The target is a eukaryotic cyclin-dependent kinase regulatory subunit, and the binder is a nanobody. The site spans a short helical stretch, neighboring loops and one face of a beta sheet.

Target sequence: MSRQPRLLSSSERARLEEFQEAIHYSTRYSDDTFEYRHVMLPKNMLKAIPRDYFNSETGTLRILLEEEWRGLGITQSLGWEHYETHAPEPHILLFKRNK

Starting nanobody: EVQLVESGGGVVQPGGSLRLSCAASGFEIDDYIMYWYRQAAGIERELIASINFLGLTVYVDSVKGRFTISRDNSENTMYLQMNSLRAEDTGLYYCARLEPLGIEGIRRRLPGKAYWGQGTLVTVSS

Every structure and binding effect here is computed, not measured. Numbering is sequential along each chain rather than by an antibody scheme, and all mutations are in the binder.

At the start, Asp30 and Asp31 in the binder's CDR1 form salt bridges with target Lys47. CDR2 sits by target Phe54, while CDR3 reaches from target Glu89 onto the sheet.

L54V, V58N and I103F together make predicted binding much stronger. In CDR2, Val54 still packs against target Lys47 and Phe54, while Asn58 adds a hydrogen bond to the backbone of target Glu57. In CDR3, position 103 leaves target Met40 for Ser26, Tyr29 and His38, a partly aromatic patch that plausibly suits a ring. Binder Ile33 also gains packing. No mutation can be credited alone, and all three enter the working design.

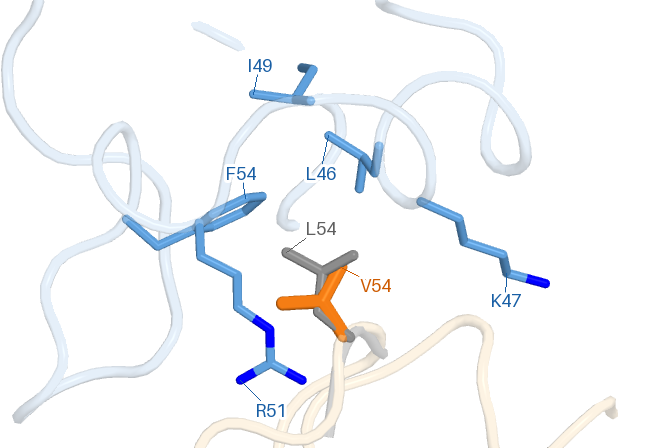
L54V beside target Lys47, Arg51 and Phe54, with the old side chain gray, the new one orange and target residues blue. Throughout, dashed lines are the polar contacts of just the one model drawn; the text counts only contacts that most of the models share.

Consider Y32W, G55Q and N58R, which are predicted to worsen binding greatly. The candidate has no reliable placement, so only the old contacts offer clues. Binder Tyr32 hydrogen-bonds to target Lys43, and binder Asn58 to the target backbone; larger side chains may not reproduce that geometry. The working design stands.

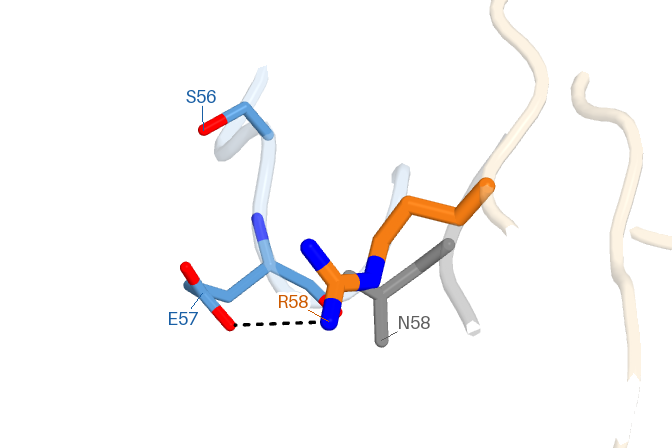
N58R beside target Ser56 and Glu57.

In silico, D31E with F103L should lower affinity. Glu31 keeps its charge but loses the salt bridge to target Lys47, suggesting that reach matters too. Leu103 meets target His38 and Met40 but gives up Ser26 and Tyr29. Neither mutation is kept.

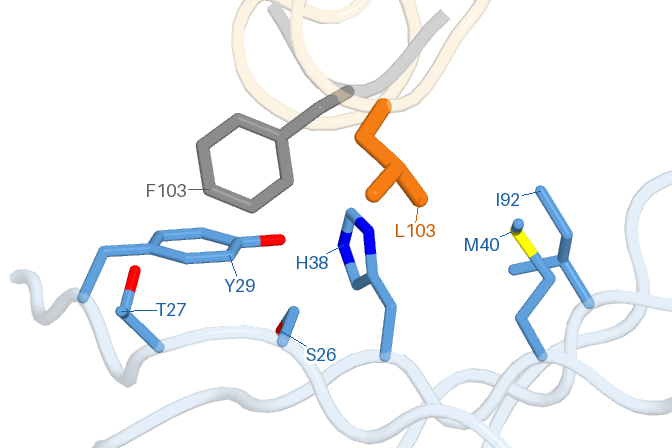
F103L among target Ser26, Tyr29, His38 and Met40.

D30S, L56V and F103L make modeled binding much weaker and are set aside. The new contacts are uncertain. Serine cannot supply Asp30's salt bridge to target Lys47, and valine may fall short of target Arg51 and Phe54, where binder Leu56 rests. The ring at 103 is lost again.

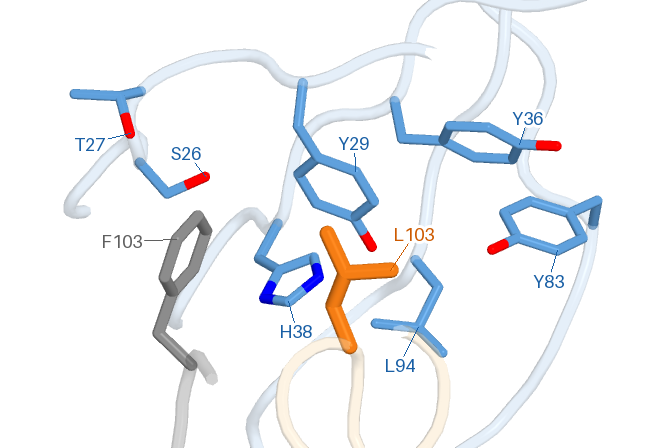
F103L near target Tyr29 and His38, with the variant laid onto the earlier design's pose.

Consider I33W with G55D, which is expected to worsen binding sharply. In the working design, Ile33 nestles against target Gly59, Thr60, Ala87 and Pro90. Tryptophan may be too bulky for this junction of loops, though the candidate yields no dependable structure to check. It is dropped.

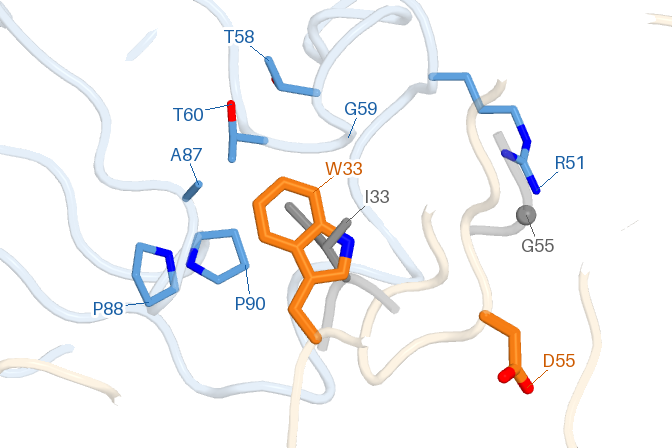
I33W and G55D with target Arg51, Gly59, Thr60, Ala87 and Pro90.

In silico, I33L, F53L and F103Y should lower affinity substantially. They alter the branching at 33, remove a ring lying against target Leu46, Phe54 and Pro90, and add a hydroxyl at 103. Each looks conservative, but three packing sites change at once. Without a trustworthy pose the cause stays open, and none is retained.

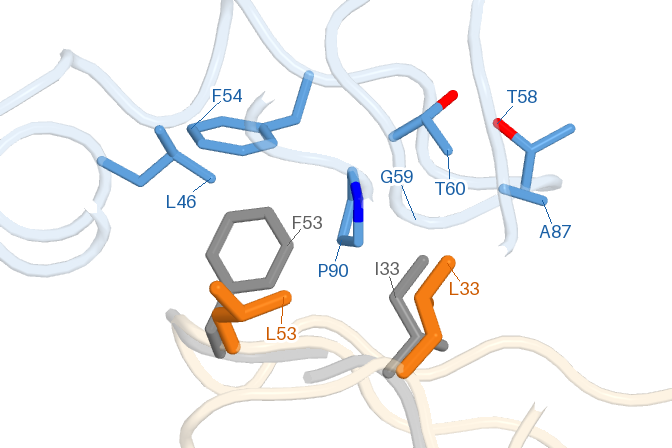
I33L and F53L with target Leu46, Phe54, Gly59 and Pro90.

G55Y with R107W makes predicted binding much weaker. Tyr55 only grazes target Arg51, as glycine does, and Trp107 lies against target Tyr29, as arginine does. Small packing gains elsewhere accompany lost contacts from binder Ile33 to target Ala87 and binder Phe103 to target Ser26. These shifts hardly explain so large a drop. The working design is unchanged.

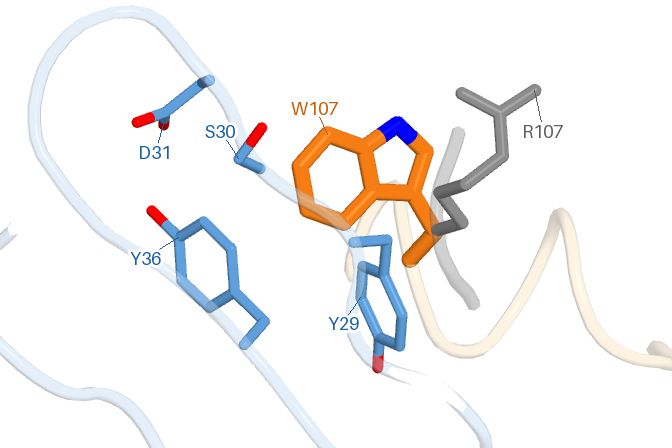
R107W near target Tyr29 and Tyr36.

Consider F53P with G55D, which is predicted to improve binding. Pro53 keeps only target Leu46 among the ring's former partners, Asp55 merely brushes target Arg51, and binder Val54 gains packing against that arginine. Proline may steady CDR2, and aspartate may suit the nearby positive charge, although no salt bridge appears. Both are carried forward. Since G55D is tolerated here, I33W looks the likelier culprit in the earlier pairing.

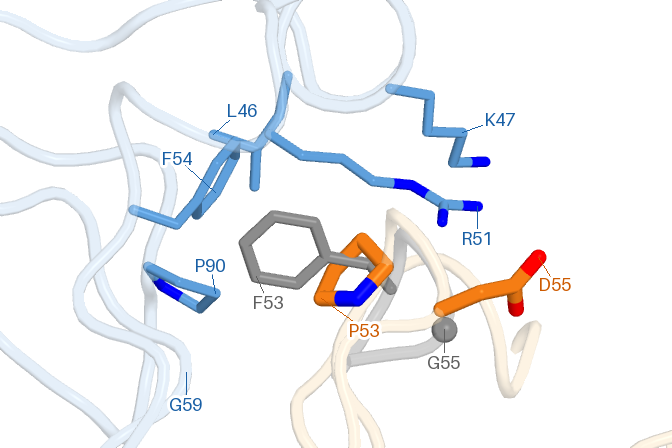
F53P and G55D with target Leu46, Arg51, Phe54 and Pro90.

In silico, Y35I with L101I should lower affinity greatly, and the pair is discarded. The complex is not reliably placed. Binder Tyr35 has little target contact but might support the binding loops. Binder Leu101 lies against target His86 while its backbone bonds to target Glu89, an arrangement that branching nearer the backbone could disturb.

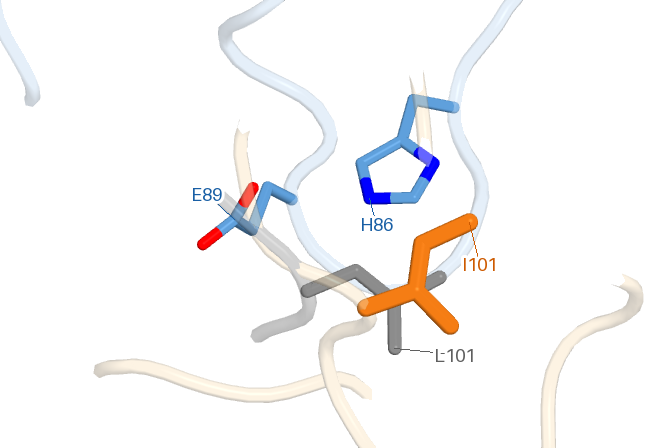
L101I beside target His86 and Glu89.

Y35N, P100Y and L101Q make computed binding much weaker, again without a credible pose. Binder Pro100 normally rests on target Glu89. Replacing it may loosen CDR3, while glutamine puts a polar group where leucine packs. With Tyr35 also changed, the effects cannot be separated, and all three are left behind.

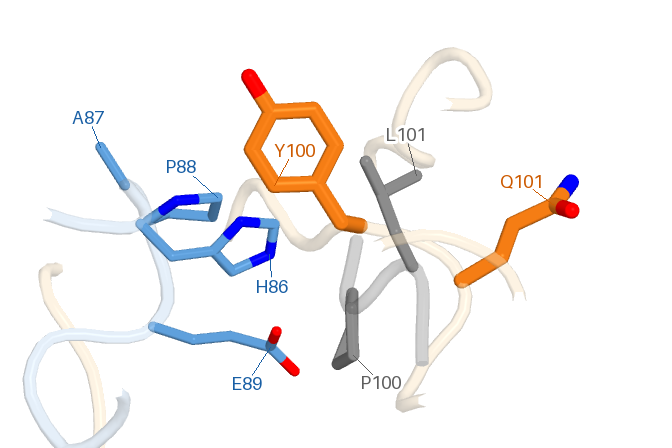
P100Y and L101Q along target His86, Ala87, Pro88 and Glu89.

Consider E99P with L101Q, which is expected to worsen binding severely. Position 99 remains marginal to target Pro88, but Gln101 loses both the packing against target His86 and the backbone bond to target Glu89. Farther away, binder Asp31 loses its salt bridge. This suggests that leucine anchors the loop, though proline could also distort it. Neither is adopted.

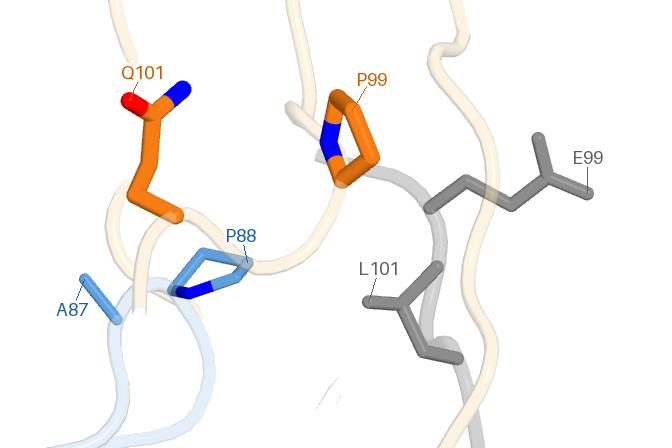
L101Q and E99P near target Ala87 and Pro88, with the old binder laid onto the new pose.

In silico, L56K, G102Q and F103L should reduce affinity by a wide margin. No dependable new contacts emerge. Binder Gly102 bonds through its backbone to target Glu89, perhaps in a conformation that glutamine adopts poorly, and the other mutations replace hydrophobic residues that pack in the working design. That design stays.

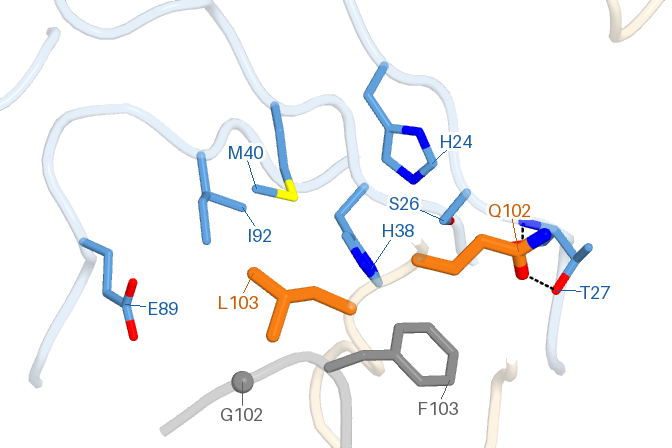
F103L and G102Q with target Ser26, His38, Met40 and Glu89.

G112P with A114Y makes predicted binding stronger, and both join the working design. Neither original residue holds a steady target contact. Pro112 just skims target Pro88, and Tyr114 has no lasting partner on the target. Contacts do not explain the gain; stabilization of CDR3's shape is one possibility.

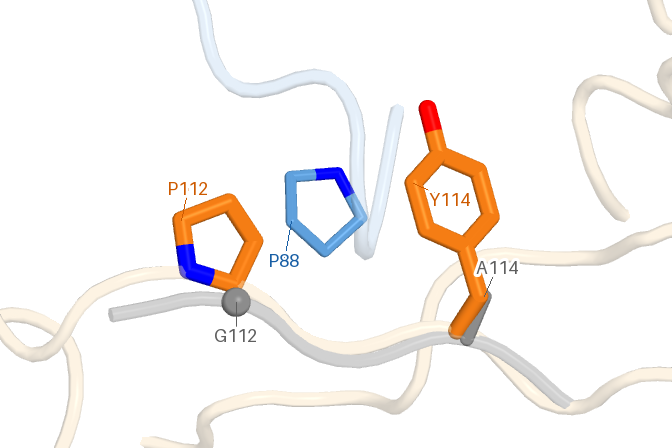
G112P and A114Y with target Pro88.

Consider D31N, F103M and I106V, which are predicted to worsen binding. Neutral Asn31 offers target Lys47 a hydrogen bond in place of a salt bridge. Met103 loses target Ser26, and the shorter Val106 keeps target His38 and Leu94 but misses His86 and Ile92. Binder Leu101 also loses its backbone bond. These losses probably add up, and the candidate is passed over.

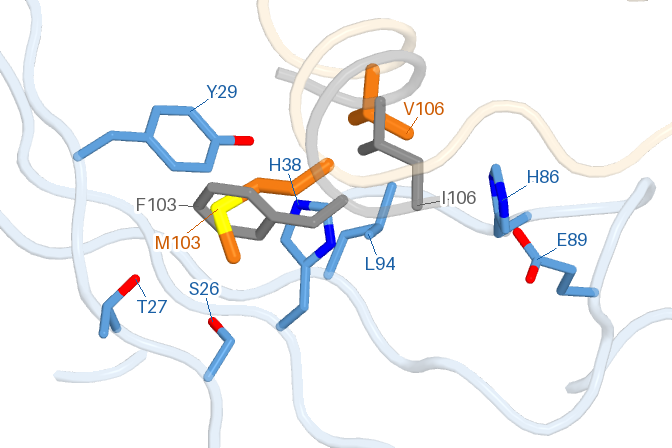
I106V and F103M with target Tyr29, His38, His86 and Leu94.

In silico, S50R with F103S should lower affinity steeply. Arg50 gains a bond to the backbone of target Glu57, but binder Asn58 loses its own, and binder Tyr32 loses its bond to target Lys43. Ser103 hydrogen-bonds to target His38, apparently a poor exchange for the ring's broad packing. The pair is not kept.

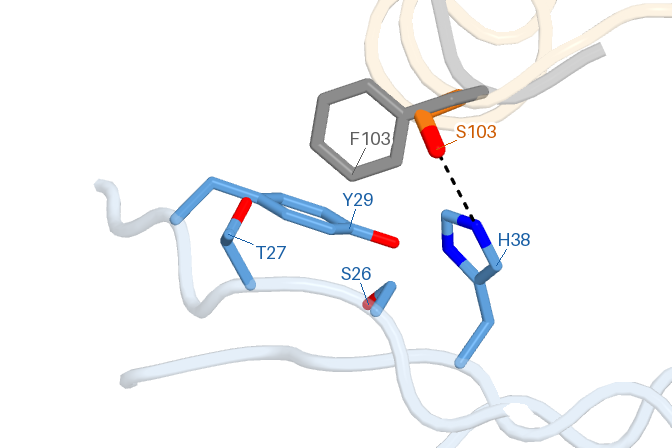
F103S near target Ser26, Tyr29 and His38.

L101K, I106H and R109Y make modeled binding weaker. Lys101 forms a backbone bond to target His86 but lacks leucine's packing. His106 has no steady hold on the sheet, and Tyr109 forfeits arginine's salt bridge to target Glu84. Binder Phe103 shifts onto target His86, Ile92 and Leu94, perhaps partly replacing Ile106, but leaves target Ser26 and Tyr29. These mutations are not taken up.

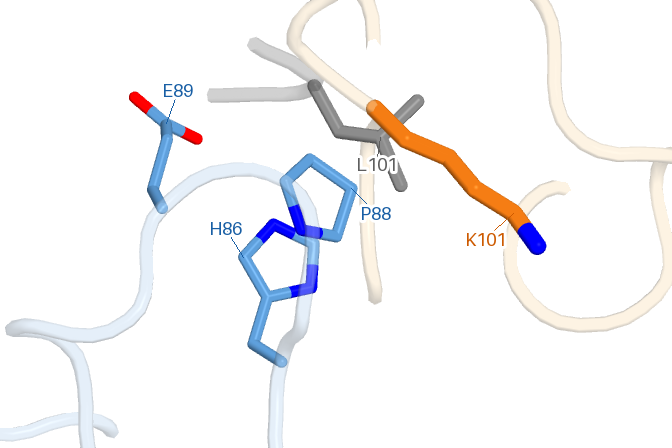
L101K beside target His86, Pro88 and Glu89.

The best design of the series carries F53P, L54V, G55D, V58N, I103F, G112P and A114Y. It is predicted to bind far better than the start, with a confidently modeled interface.

Final nanobody: EVQLVESGGGVVQPGGSLRLSCAASGFEIDDYIMYWYRQAAGIERELIASINPVDLTNYVDSVKGRFTISRDNSENTMYLQMNSLRAEDTGLYYCARLEPLGFEGIRRRLPPKYYWGQGTLVTVSS

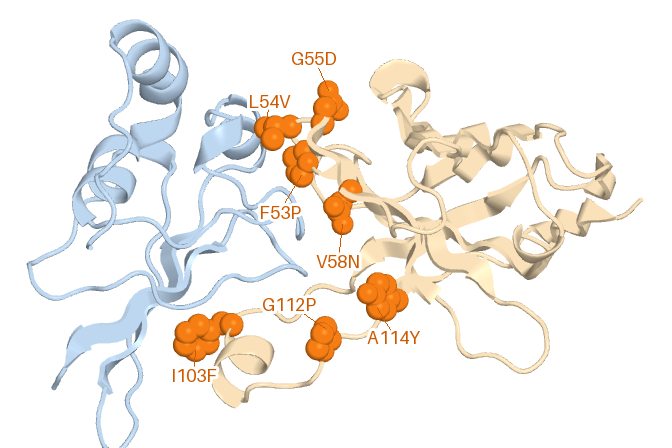
The whole final complex, with the target pale blue, the binder pale orange and side chains that differ from the start as orange spheres.

Around the target's basic helix, the predictions favor short acids at binder positions 30 and 31 for target Lys47, and a hydrogen-bonding Tyr32 for target Lys43. Nearby, they favor compact hydrophobic packing from binder Ile33, Pro53, Val54 and Leu56, with Asn52 and Asn58 bonding to the target's loop backbone.

In CDR3, they favor Pro100, Leu101 and Gly102 along target Glu89, phenylalanine at 103 against target Tyr29 and His38, isoleucine at 106 on the sheet, and arginine at 109 for target Glu84. Binder Asp55 is supported only alongside Pro53, and Pro112 only alongside Tyr114. Although every candidate combines mutations, the predictions argue against bulk at 33, losing the aspartates at 30 and 31, replacing Leu101, and putting smaller or more polar side chains at 103 and 106.